# Nanobody edits against a YdhG-like protein

The target is a YdhG-like domain-containing protein from Bacteroidota.

Target sequence: MKTLADHYLSLQEPHKSCLLALRDIILSLDPDITHELKYGMPFFCYKGKMFCYLWIHKSYDQPYIGIVEGKHLTHPLLITEKRARMKIMLLDSDQDLPLSLIKDILYQAIQLYKDGTIAIPNKKSK

Starting nanobody, numbered sequentially along its chain: QVQLQESGGGLVQAGGSLRLSCTTSGFTVRRASVSWFRQAPGEEREFVGAILGKGSDTDYADSVKGRFTISRDNAKNTFYLQMNSLKTEDTAVYYCAKAELVTTDYSESNYAYWGQGTQVTVSS

Structure prediction before any mutation:
Amino acid sequence: MKTLADHYLSLQEPHKSCLLALRDIILSLDPDITHELKYGMPFFCYKGKMFCYLWIHKSYDQPYIGIVEGKHLTHPLLITEKRARMKIMLLDSDQDLPLSLIKDILYQAIQLYKDGTIAIPNKKSK
Amino acid sequence: QVQLQESGGGLVQAGGSLRLSCTTSGFTVRRASVSWFRQAPGEEREFVGAILGKGSDTDYADSVKGRFTISRDNAKNTFYLQMNSLKTEDTAVYYCAKAELVTTDYSESNYAYWGQGTQVTVSS
């Protein structure tokens, strides 16, 4: 069985350092964010509800942040491709991360859960 | 720090060809996404084309499809815009640009880094 630690240890540079930095950025956004492996992928949850994940885009060979409820966001730098619900924030692992831009987009994503646009199930019954 | 510098502009007769260069620093060209824009006098900057990601994925404005080709040379940290079958309406200052995130929304406001521009003049 693969753990989160096993997942991150298996990554190759320059993706590994970028994905670890993104993990730390995402975890820093709110004390109610947790990080767990779901469906074989490193998901982040806000109060138990999945809101984003980290992955590598095959054709770009670049890391990205997948935003689970991306269809509720209208940001020109989010990419849909063929996704029905999700959108992605596609990064360049070979240059400095645009931290303010990344945080701004992620705060908009979390706000969907805070304002009730995305219902959060009863976390105590889980 | 990301820097871009265009060169290769000049005067060319309609029907002719010209190749522009975008020399870069501060990022790795191999996987980078870079876009070309142009601005005619009195007009807003308009999207010309982009080369996206690691492969040869390219996208072009309808007005230049089939005439313009974007490529890269990783060893020289350079992107190219090959312009063929030039028309007088291609006369403009040409810019290369890079966004802080990879984007397929080619609005100029999404691009943070710009070169100085190079003039292309197509005479009839």
């Amino acid at each position: 069985m693969k753990t989160l630690a096993d997942h991150y240890l298996s990554l190759q540079e320059p993706h590994k350092s970028c994905l670890l930095a993104l993990r730390d950025i995402i975890l820093s956004l709110d004390p109610d964010i947790t990080h767990e492996l779901k469906y074989g992928m490193p998901f982040f949850c806000y109060k138990g509800k999945m809101f984003c994940y980290l992955w590598i885009h095959k054709s770009y060979d670049q890391p990205y942040i997948g935003i689970v409820e991306g269809k509720h966001l209208t940001h020109p730098l989010l990419i849909t491709e063929k996704r029905a619900r999700m959108k992605i924030m596609l990064l360049d692992s070979d240059q400095d991360l645009p931290l303010s831009l990344i945080k701004d987009i992620l705060y908009q994503a979390i706000q969907l859960y805070k304002d009730g646009t995305i219902a959060i199930p009863n976390k105590k019954s889980k | 720090q990301v820097q871009l510098q265009e060169s290769g502009g000049g005067l060319v007769q309609a029907g002719g060809s010209l190749r522009l260069s975008c020399t870069t620093s501060g990022f790795t060209v191999r996987r980078a996404s870079v876009s070309w824009f142009r601005q005619a006098p009195g007009e807003e900057r308009e999207f010309v084309g982009a080369i996206l990601g690691k492969g040869s994925d390219t996208d072009y404005a309808d007005s230049v499809k089939g005439r313009f080709t974007i490529s890269r040379d990783n060893a020289k940290n350079t992107f190219y815009l090959q312009m063929n079958s030039l028309k007088t309406e291609d006369t403009a200052v040409y810019y290369c640009a890079k966004a802080e995130l990879v984007t397929t929304d080619y609005s100029e406001s999404n691009y943070a880094y710009w070169g100085q521009g190079t003039q292309v003049t197509v005479s009839s």

All the structures and binding effects described here come from computed predictions, not from measurements.

## Mutant 1: D105Y/N110W

Rate D105Y/N110W against the starting design: helps, hurts, or neutral?

Prediction: Hurts, and badly. Both edits lie in the binder's CDR3 loop, where Asp105 grazes target Pro76 and Asn110 rests against target Leu77. With aromatic rings at both positions, no reliable complex emerges. Two bulky side chains may be more than this edge of the site accepts. The starting design remains the current lead.

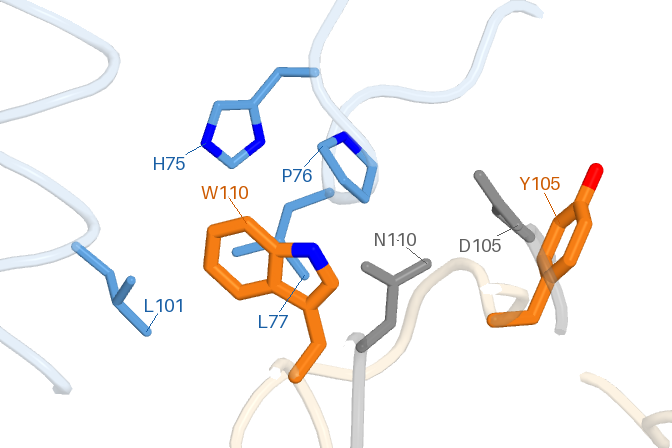
D105Y/N110W beside target His75, Pro76, Leu77 and Leu101, with old side chains in gray, new ones in orange and target residues in blue. In every panel, a dashed line is a polar contact in that particular model; a bond that most other predictions lack is treated as absent in the text.

## Mutant 2: D105F/N110Y

If D105F/N110Y were built, would it beat the current lead at binding the target?

Prediction: Probably not; it would fall far short. A different aromatic pair replaces the same small polar residues next to target Pro76 and Leu77, and again the binder cannot be placed with confidence. Having hydrophobic neighbours does not seem to make these positions suitable for a pair of rings.

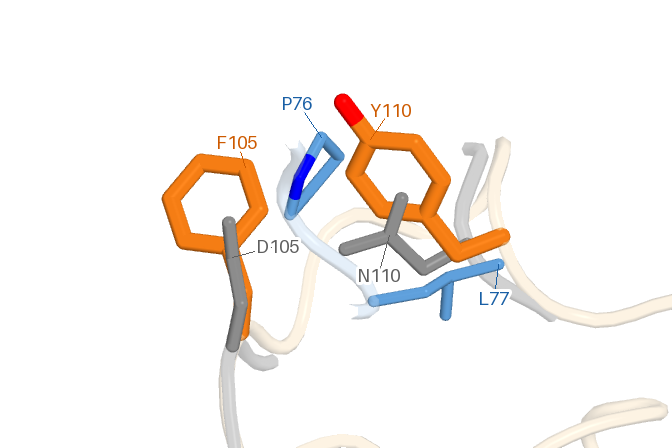
D105F/N110Y beside target Pro76 and Leu77.

## Mutant 3: R31K/K98Q

If we swap in R31K/K98Q, does the binder hold the target any differently?

Prediction: Yes, it loses much of its hold. In the current lead, CDR1 Arg31 lies against target Pro14, Asp61 and Gln62 and forms salt bridges with Asp61 and Asp94. CDR3 Lys98 pairs with target Asp92 and hydrogen-bonds to Gln95. The mutant has no dependable binding mode, perhaps because lysine lacks arginine's broad hydrogen-bonding head, glutamine lacks a charge, or both.

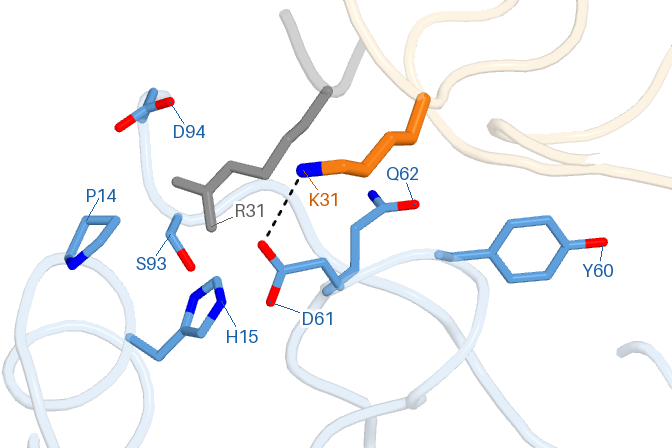
R31K among target Pro14, Asp61, Gln62 and Asp94.

## Mutant 4: A99G/E108D

How is binding affected by A99G/E108D?

Prediction: Positively, and this mutant becomes the current lead. Neither CDR3 residue has a steady target contact beforehand. Afterwards Gly99 just brushes target Gln95, Asp108 still has no partner, and binder Thr103 leaves target Leu77. These contacts do not explain the gain, though glycine might let the loop settle more comfortably.

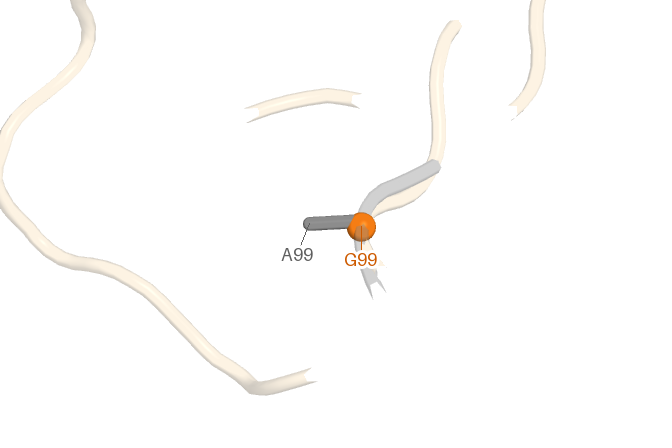
A99G, with no target residue near enough to be drawn.

## Mutant 5: D57E/L101D

If I introduce D57E/L101D, does binding go down?

Prediction: Yes, it drops sharply. Binder Leu101, in CDR3, sits in a hydrophobic patch formed by target Leu77, Met89, Leu91 and the target's own Leu101. CDR2 Asp57 hydrogen-bonds to target Ser59 and leans on Tyr60. No trustworthy complex is found for the mutant. Burying a carboxylate among nonpolar side chains is the likelier problem, although the longer Glu57 may contribute.

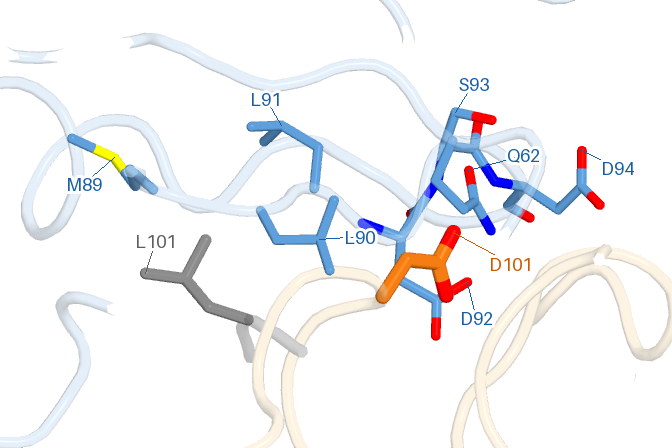
L101D laid onto the current lead's pose, near target Met89, Leu90, Leu91 and Asp92.

## Mutant 6: K54A/L101I

Is K54A/L101I likely to gain or lose affinity for the target?

Prediction: Likely to lose affinity. In CDR2, Ala54 keeps the backbone hydrogen bond to target Tyr60 but gives up lysine's packing and salt bridge with Asp61. Binder Ile101 still meets the target leucines but misses Met89, possibly because it branches closer to the backbone. New contacts elsewhere, including a salt bridge from binder Arg30 to target Asp61, do not appear to compensate. Either edit could account for the loss.

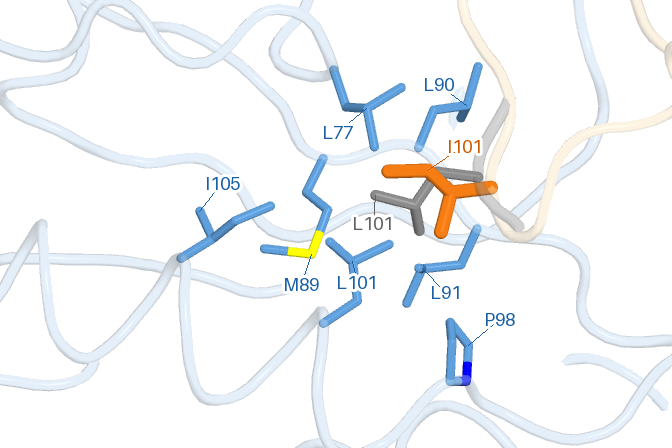
L101I among target Leu77, Met89, Leu91 and Leu101.

## Mutant 7: S33K/V102M

Rate S33K/V102M: helps, hurts, or neutral?

Prediction: Hurts severely. CDR3 Val102 lies against target Leu90, and their backbones share a hydrogen bond, while CDR1 Ser33 has no lasting contact. Both replacements are longer, and the mutant's position on the target is uncertain. Crowding near that close backbone pairing is one plausible cause.

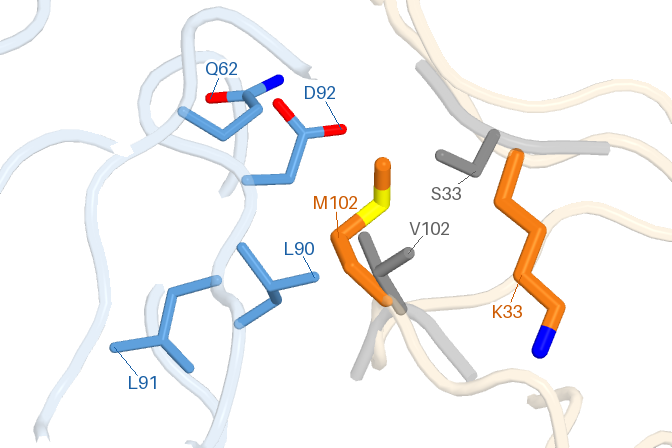
S33K/V102M near target Gln62, Leu90, Leu91 and Asp92.

## Mutant 8: F27K/K54Y

If F27K/K54Y were built, would it bind better than the current lead?

Prediction: Probably not; it would trail by a wide margin. CDR1 Phe27 only skims target Asp94, whereas binder Lys54 bonds to the backbone of target Tyr60 and pairs with Asp61. The mutant yields no convincing complex. Tyrosine may be too bulky at position 54, or Phe27 may help shape CDR1 in a way lysine cannot.

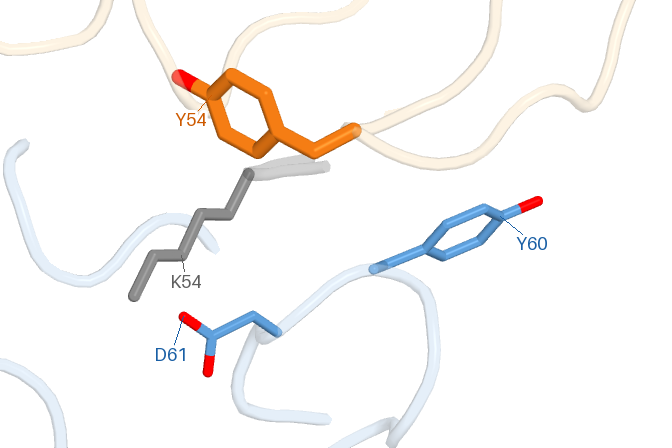
K54Y beside target Tyr60 and Asp61.

## Mutant 9: F27R/V102T

With F27R/V102T swapped in, does the binder's grip change?

Prediction: Yes, it weakens greatly. Threonine matches valine in size but brings a hydroxyl to the nonpolar contact with target Leu90. Binder Phe27 again gives way to a positive charge near target Asp94. No reliable binding mode results, so that possible charge pairing is apparently not enough, and either edit may be responsible.

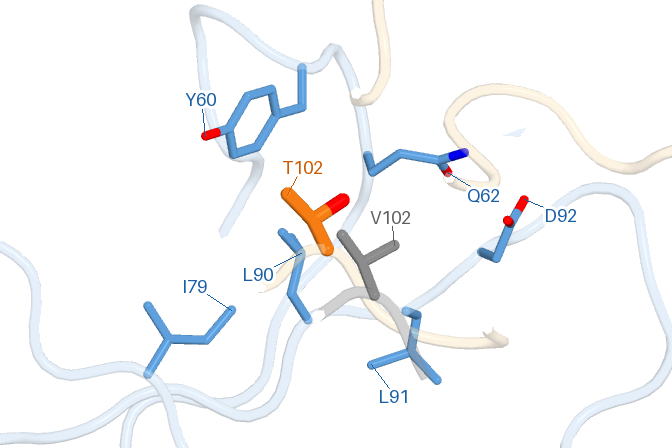
V102T laid onto the current lead's pose, near target Tyr60, Ile79 and Leu90.

## Mutant 10: A32G/E100L

What effect does A32G/E100L have on binding?

Prediction: A positive one, and both edits are carried forward in the current lead. In CDR3, Leu100 touches target Pro98 and Leu101 just as glutamate does, but an uncharged side chain presumably suits that nonpolar surface better. In CDR1, Gly32 trades alanine's faint contacts with target Gln62 and Asp92 for a backbone hydrogen bond to Asp94.

Nearby, binder Arg31 moves its salt bridge from target Asp94 to Asp61, and binder Lys98 loses its hydrogen bond to target Gln95. The gain cannot be assigned to one edit.

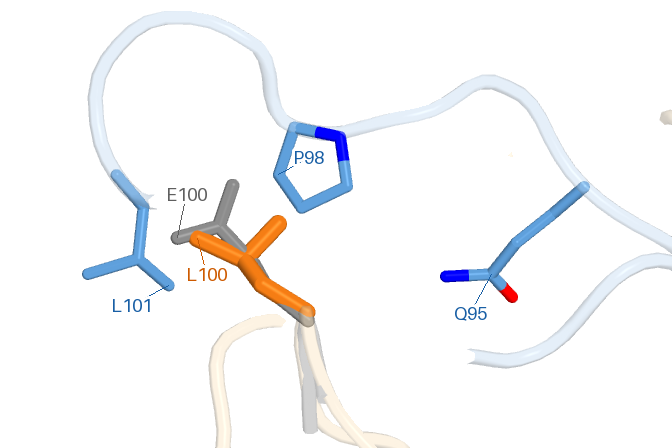
E100L beside target Gln95, Pro98 and Leu101.

## Mutant 11: R31I/N110R

If I introduce R31I/N110R, does binding fall?

Prediction: Yes, steeply. Binder Arg31 spans target Pro14, His15, Asp61 and Gln62, and isoleucine can supply neither its reach nor its salt bridge to Asp61. Arg110 meanwhile puts a long, charged side chain where asparagine meets target Leu77. Both changes could explain why the binder has no well-defined placement.

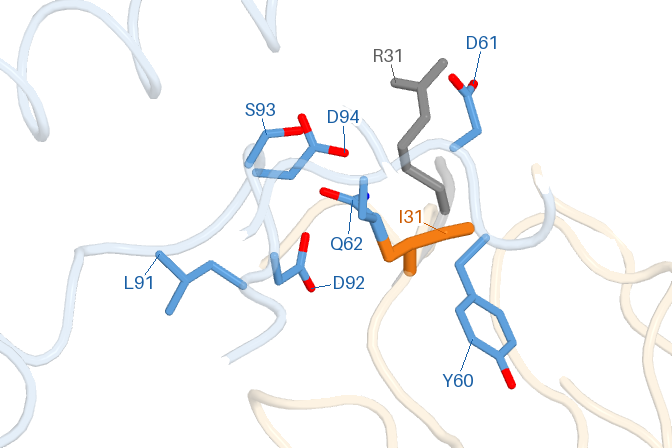
R31I near target Tyr60, Asp61, Gln62 and Asp94.

## Mutant 12: F27R/T28N

Would you expect F27R/T28N to gain or lose affinity?

Prediction: Likely to lose a great deal. In the current lead, Phe27 rests on target Asp94, which the neighbouring CDR1 residue Thr28 only grazes. The mutant gives no dependable complex. Each positive replacement of Phe27 so far has ended this way, hinting that the ring supports the loop, though a second edit is always present.

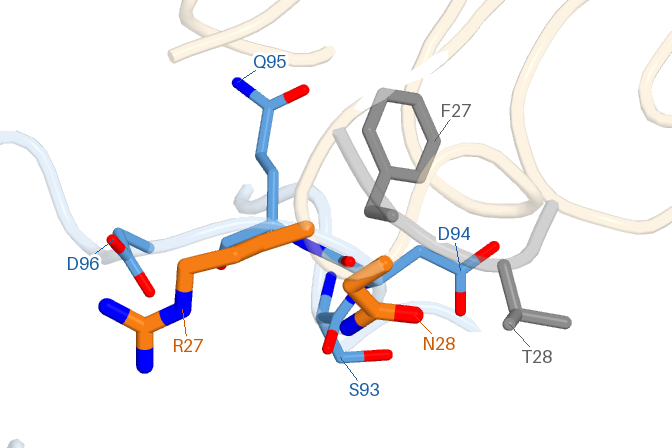
F27R/T28N laid onto the current lead's pose, beside target Ser93, Asp94, Gln95 and Asp96.

## Mutant 13: S33H/N110W

Rate S33H/N110W: helps, hurts, or neutral?

Prediction: Hurts, by a lot. Binder Trp110 extends asparagine's contact with target Leu77 to Pro76 and Leu101, while His33 loses serine's light touch on target Asp92. CDR1 contacts also shift: Thr28 and Arg30 gain polar partners, but Arg31 loses hydrogen bonds to target Asp61 and Asp94. The extra packing may come at the expense of the overall fit.

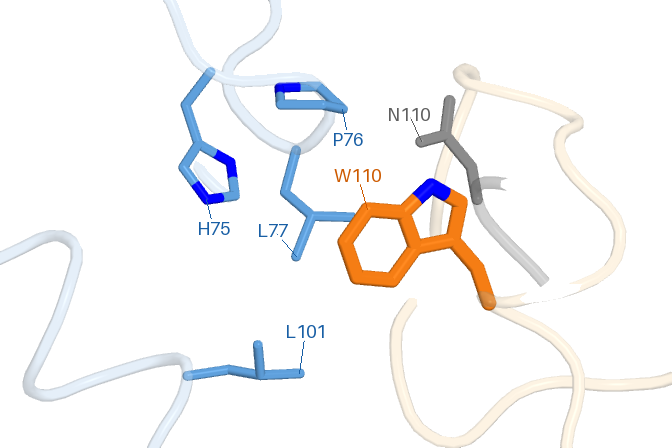
N110W beside target His75, Pro76, Leu77 and Leu101.

## Mutant 14: K54N/N110Y

Assuming K54N/N110Y were made, would it outdo the current lead?

Prediction: Probably not; it would bind far less well. Binder Asn54 only skims target Ser59 and Tyr60, giving up lysine's backbone bond to Tyr60 and its contact with Asp61. Tyr110 reaches target Pro76 as well as Leu77, but the backbone of binder Arg31 loses its bonds to target Gln62 and Asp94. Once more, a larger residue at position 110 accompanies altered CDR1 contacts, which suggests the binder is seated differently.

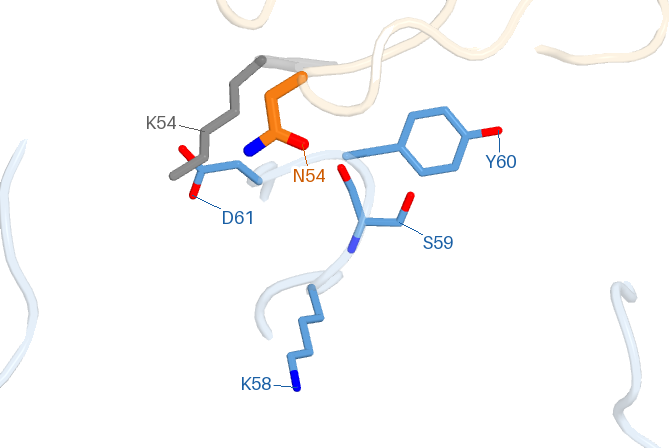
K54N beside target Lys58, Ser59, Tyr60 and Asp61.

## Mutant 15: K54A/D57K

If we swap in K54A/D57K, does the binder hold on any differently?

Prediction: Yes, it holds on far better, and this mutant becomes the current lead. Ala54 keeps the backbone bond to target Tyr60 while releasing Asp61. Lys57 has no steady contact, whereas aspartate there engages target Ser59 and Tyr60. Elsewhere, binder Thr28 gains a hydrogen bond and packing with target Asp94, and binder Arg30 takes over from Arg31 in the salt bridge to target Asp61.

The local contacts do not explain so large a gain. Since K54A also appears in the poorer mutant 6, it is tempting to credit a better charge match between Lys57 and this aspartate-rich site, but neither edit is tested alone.

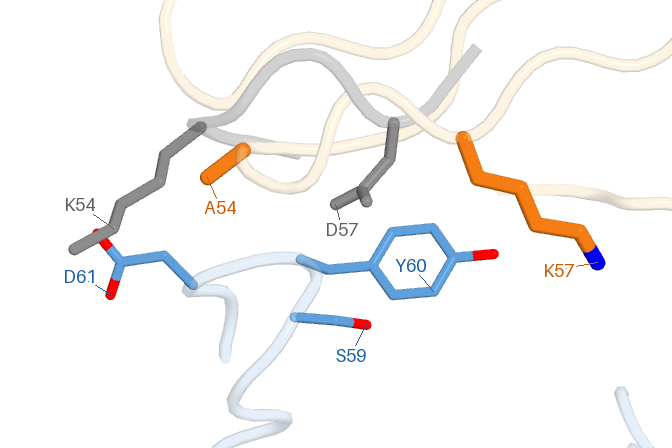
K54A/D57K beside target Ser59, Tyr60 and Asp61.

## Mutant 16: F27E/L100I

How is binding affected by F27E/L100I?

Prediction: Very negatively. Binder Phe27 lightly touches target Asp92, Asp94 and Gln95, so glutamate both removes the ring and risks charge repulsion. Isoleucine changes the shape of the side chain covering target Pro98 and Leu101. With no credible complex for the mutant, either explanation remains open.

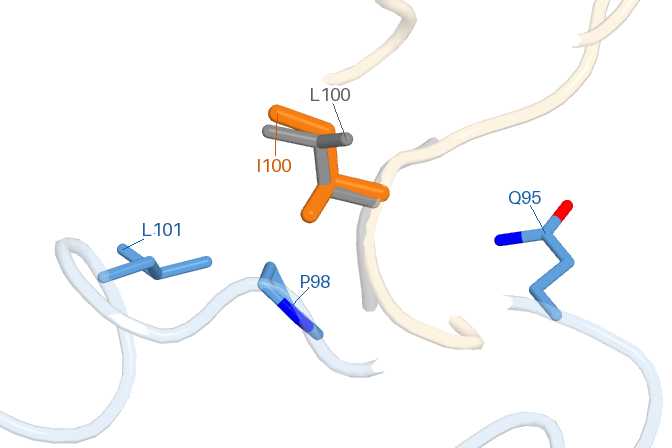
L100I beside target Gln95, Pro98 and Leu101.

## Mutant 17: T28N/R31Y

If I introduce T28N/R31Y, does binding go down?

Prediction: Yes, it drops a long way. Binder Asn28 stays against target Asp94 but now hydrogen-bonds to it through the backbone. Tyr31 lies on target Pro14 and His15 and keeps the backbone bond to Gln62, yet cannot replace arginine's salt bridge to Asp94. Binder Arg30 also loses its bridge to target Asp61, so weaker charge pairing is a plausible cause.

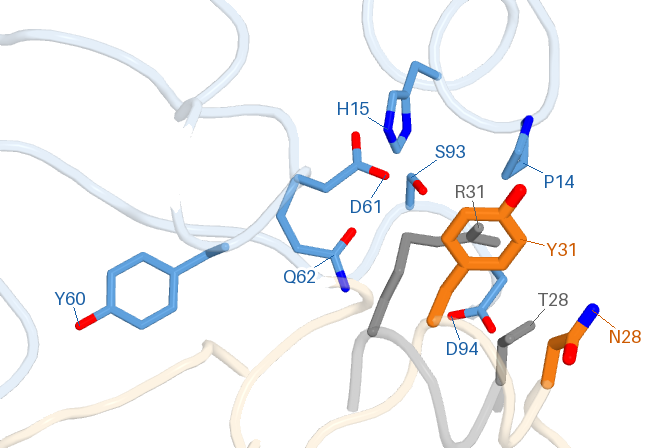
T28N/R31Y among target Pro14, His15, Asp61, Gln62 and Asp94.

## Mutant 18: A54K/L101V

Is A54K/L101V more likely to gain affinity or to lose it?

Prediction: Likely to lose it. Restoring binder Lys54 adds packing and a salt bridge with target Asp61. However, the shorter Val101 no longer reaches target Pro98, and binder Val102 parts from target Tyr60. Together with mutant 6, this suggests that leucine fills the hydrophobic patch better than valine or isoleucine, although position 54 changes in both mutants.

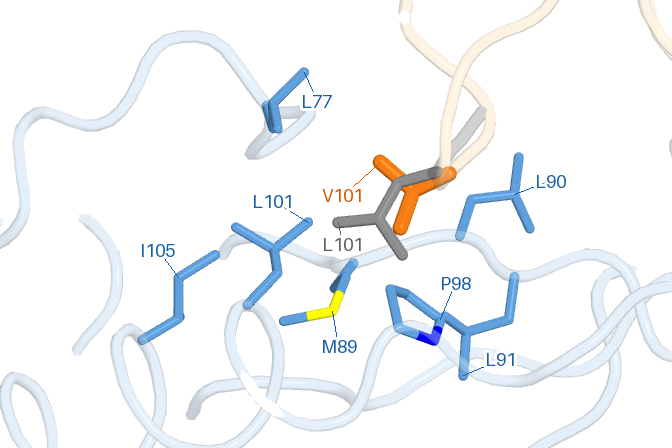
L101V among target Leu77, Met89, Leu91, Pro98 and Leu101.

## The overall best: A32G/K54A/D57K/A99G/E100L/E108D

Mutant 15, which also carries the edits of mutants 4 and 10, ranks highest. Its complex is modelled with confidence, and it is predicted to bind far better than the starting design.

Final sequence: QVQLQESGGGLVQAGGSLRLSCTTSGFTVRRGSVSWFRQAPGEEREFVGAILGAGSKTDYADSVKGRFTISRDNAKNTFYLQMNSLKTEDTAVYYCAKGLLVTTDYSDSNYAYWGQGTQVTVSS

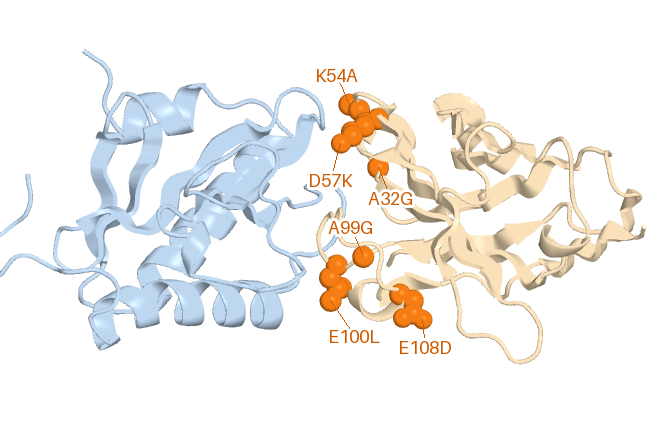
The whole final complex, with the target in pale blue, the binder in pale orange and the side chains that differ from the start as orange spheres.

## What this target wants from a binder

Because edits come in pairs, preferences at single positions are inferences. The predictions favor a hydrophobic CDR3 core, with binder Leu100 and Leu101 covering target Leu77, Met89, Leu91, Pro98 and Leu101, and binder Val102 pairing its backbone with target Leu90.

Around this core, they favor partners for the target's aspartates: binder Arg30 for Asp61, Arg31 and Thr28 for Asp94, and Lys98 for Asp92. CDR2 does best with Ala54 and Lys57 together, bonding through the backbone of Ala54 and Gly55 to target Tyr60 and Ser59. Glycine suits binder positions 32 and 99.

The predictions disfavor charges in place of binder Phe27, replacement of Arg31, charged or beta-branched residues at 101, and bulky ones at 33, 105 and 110. They also tend to favor keeping the hydrophobic fit and backbone bonds intact over simply adding contacts.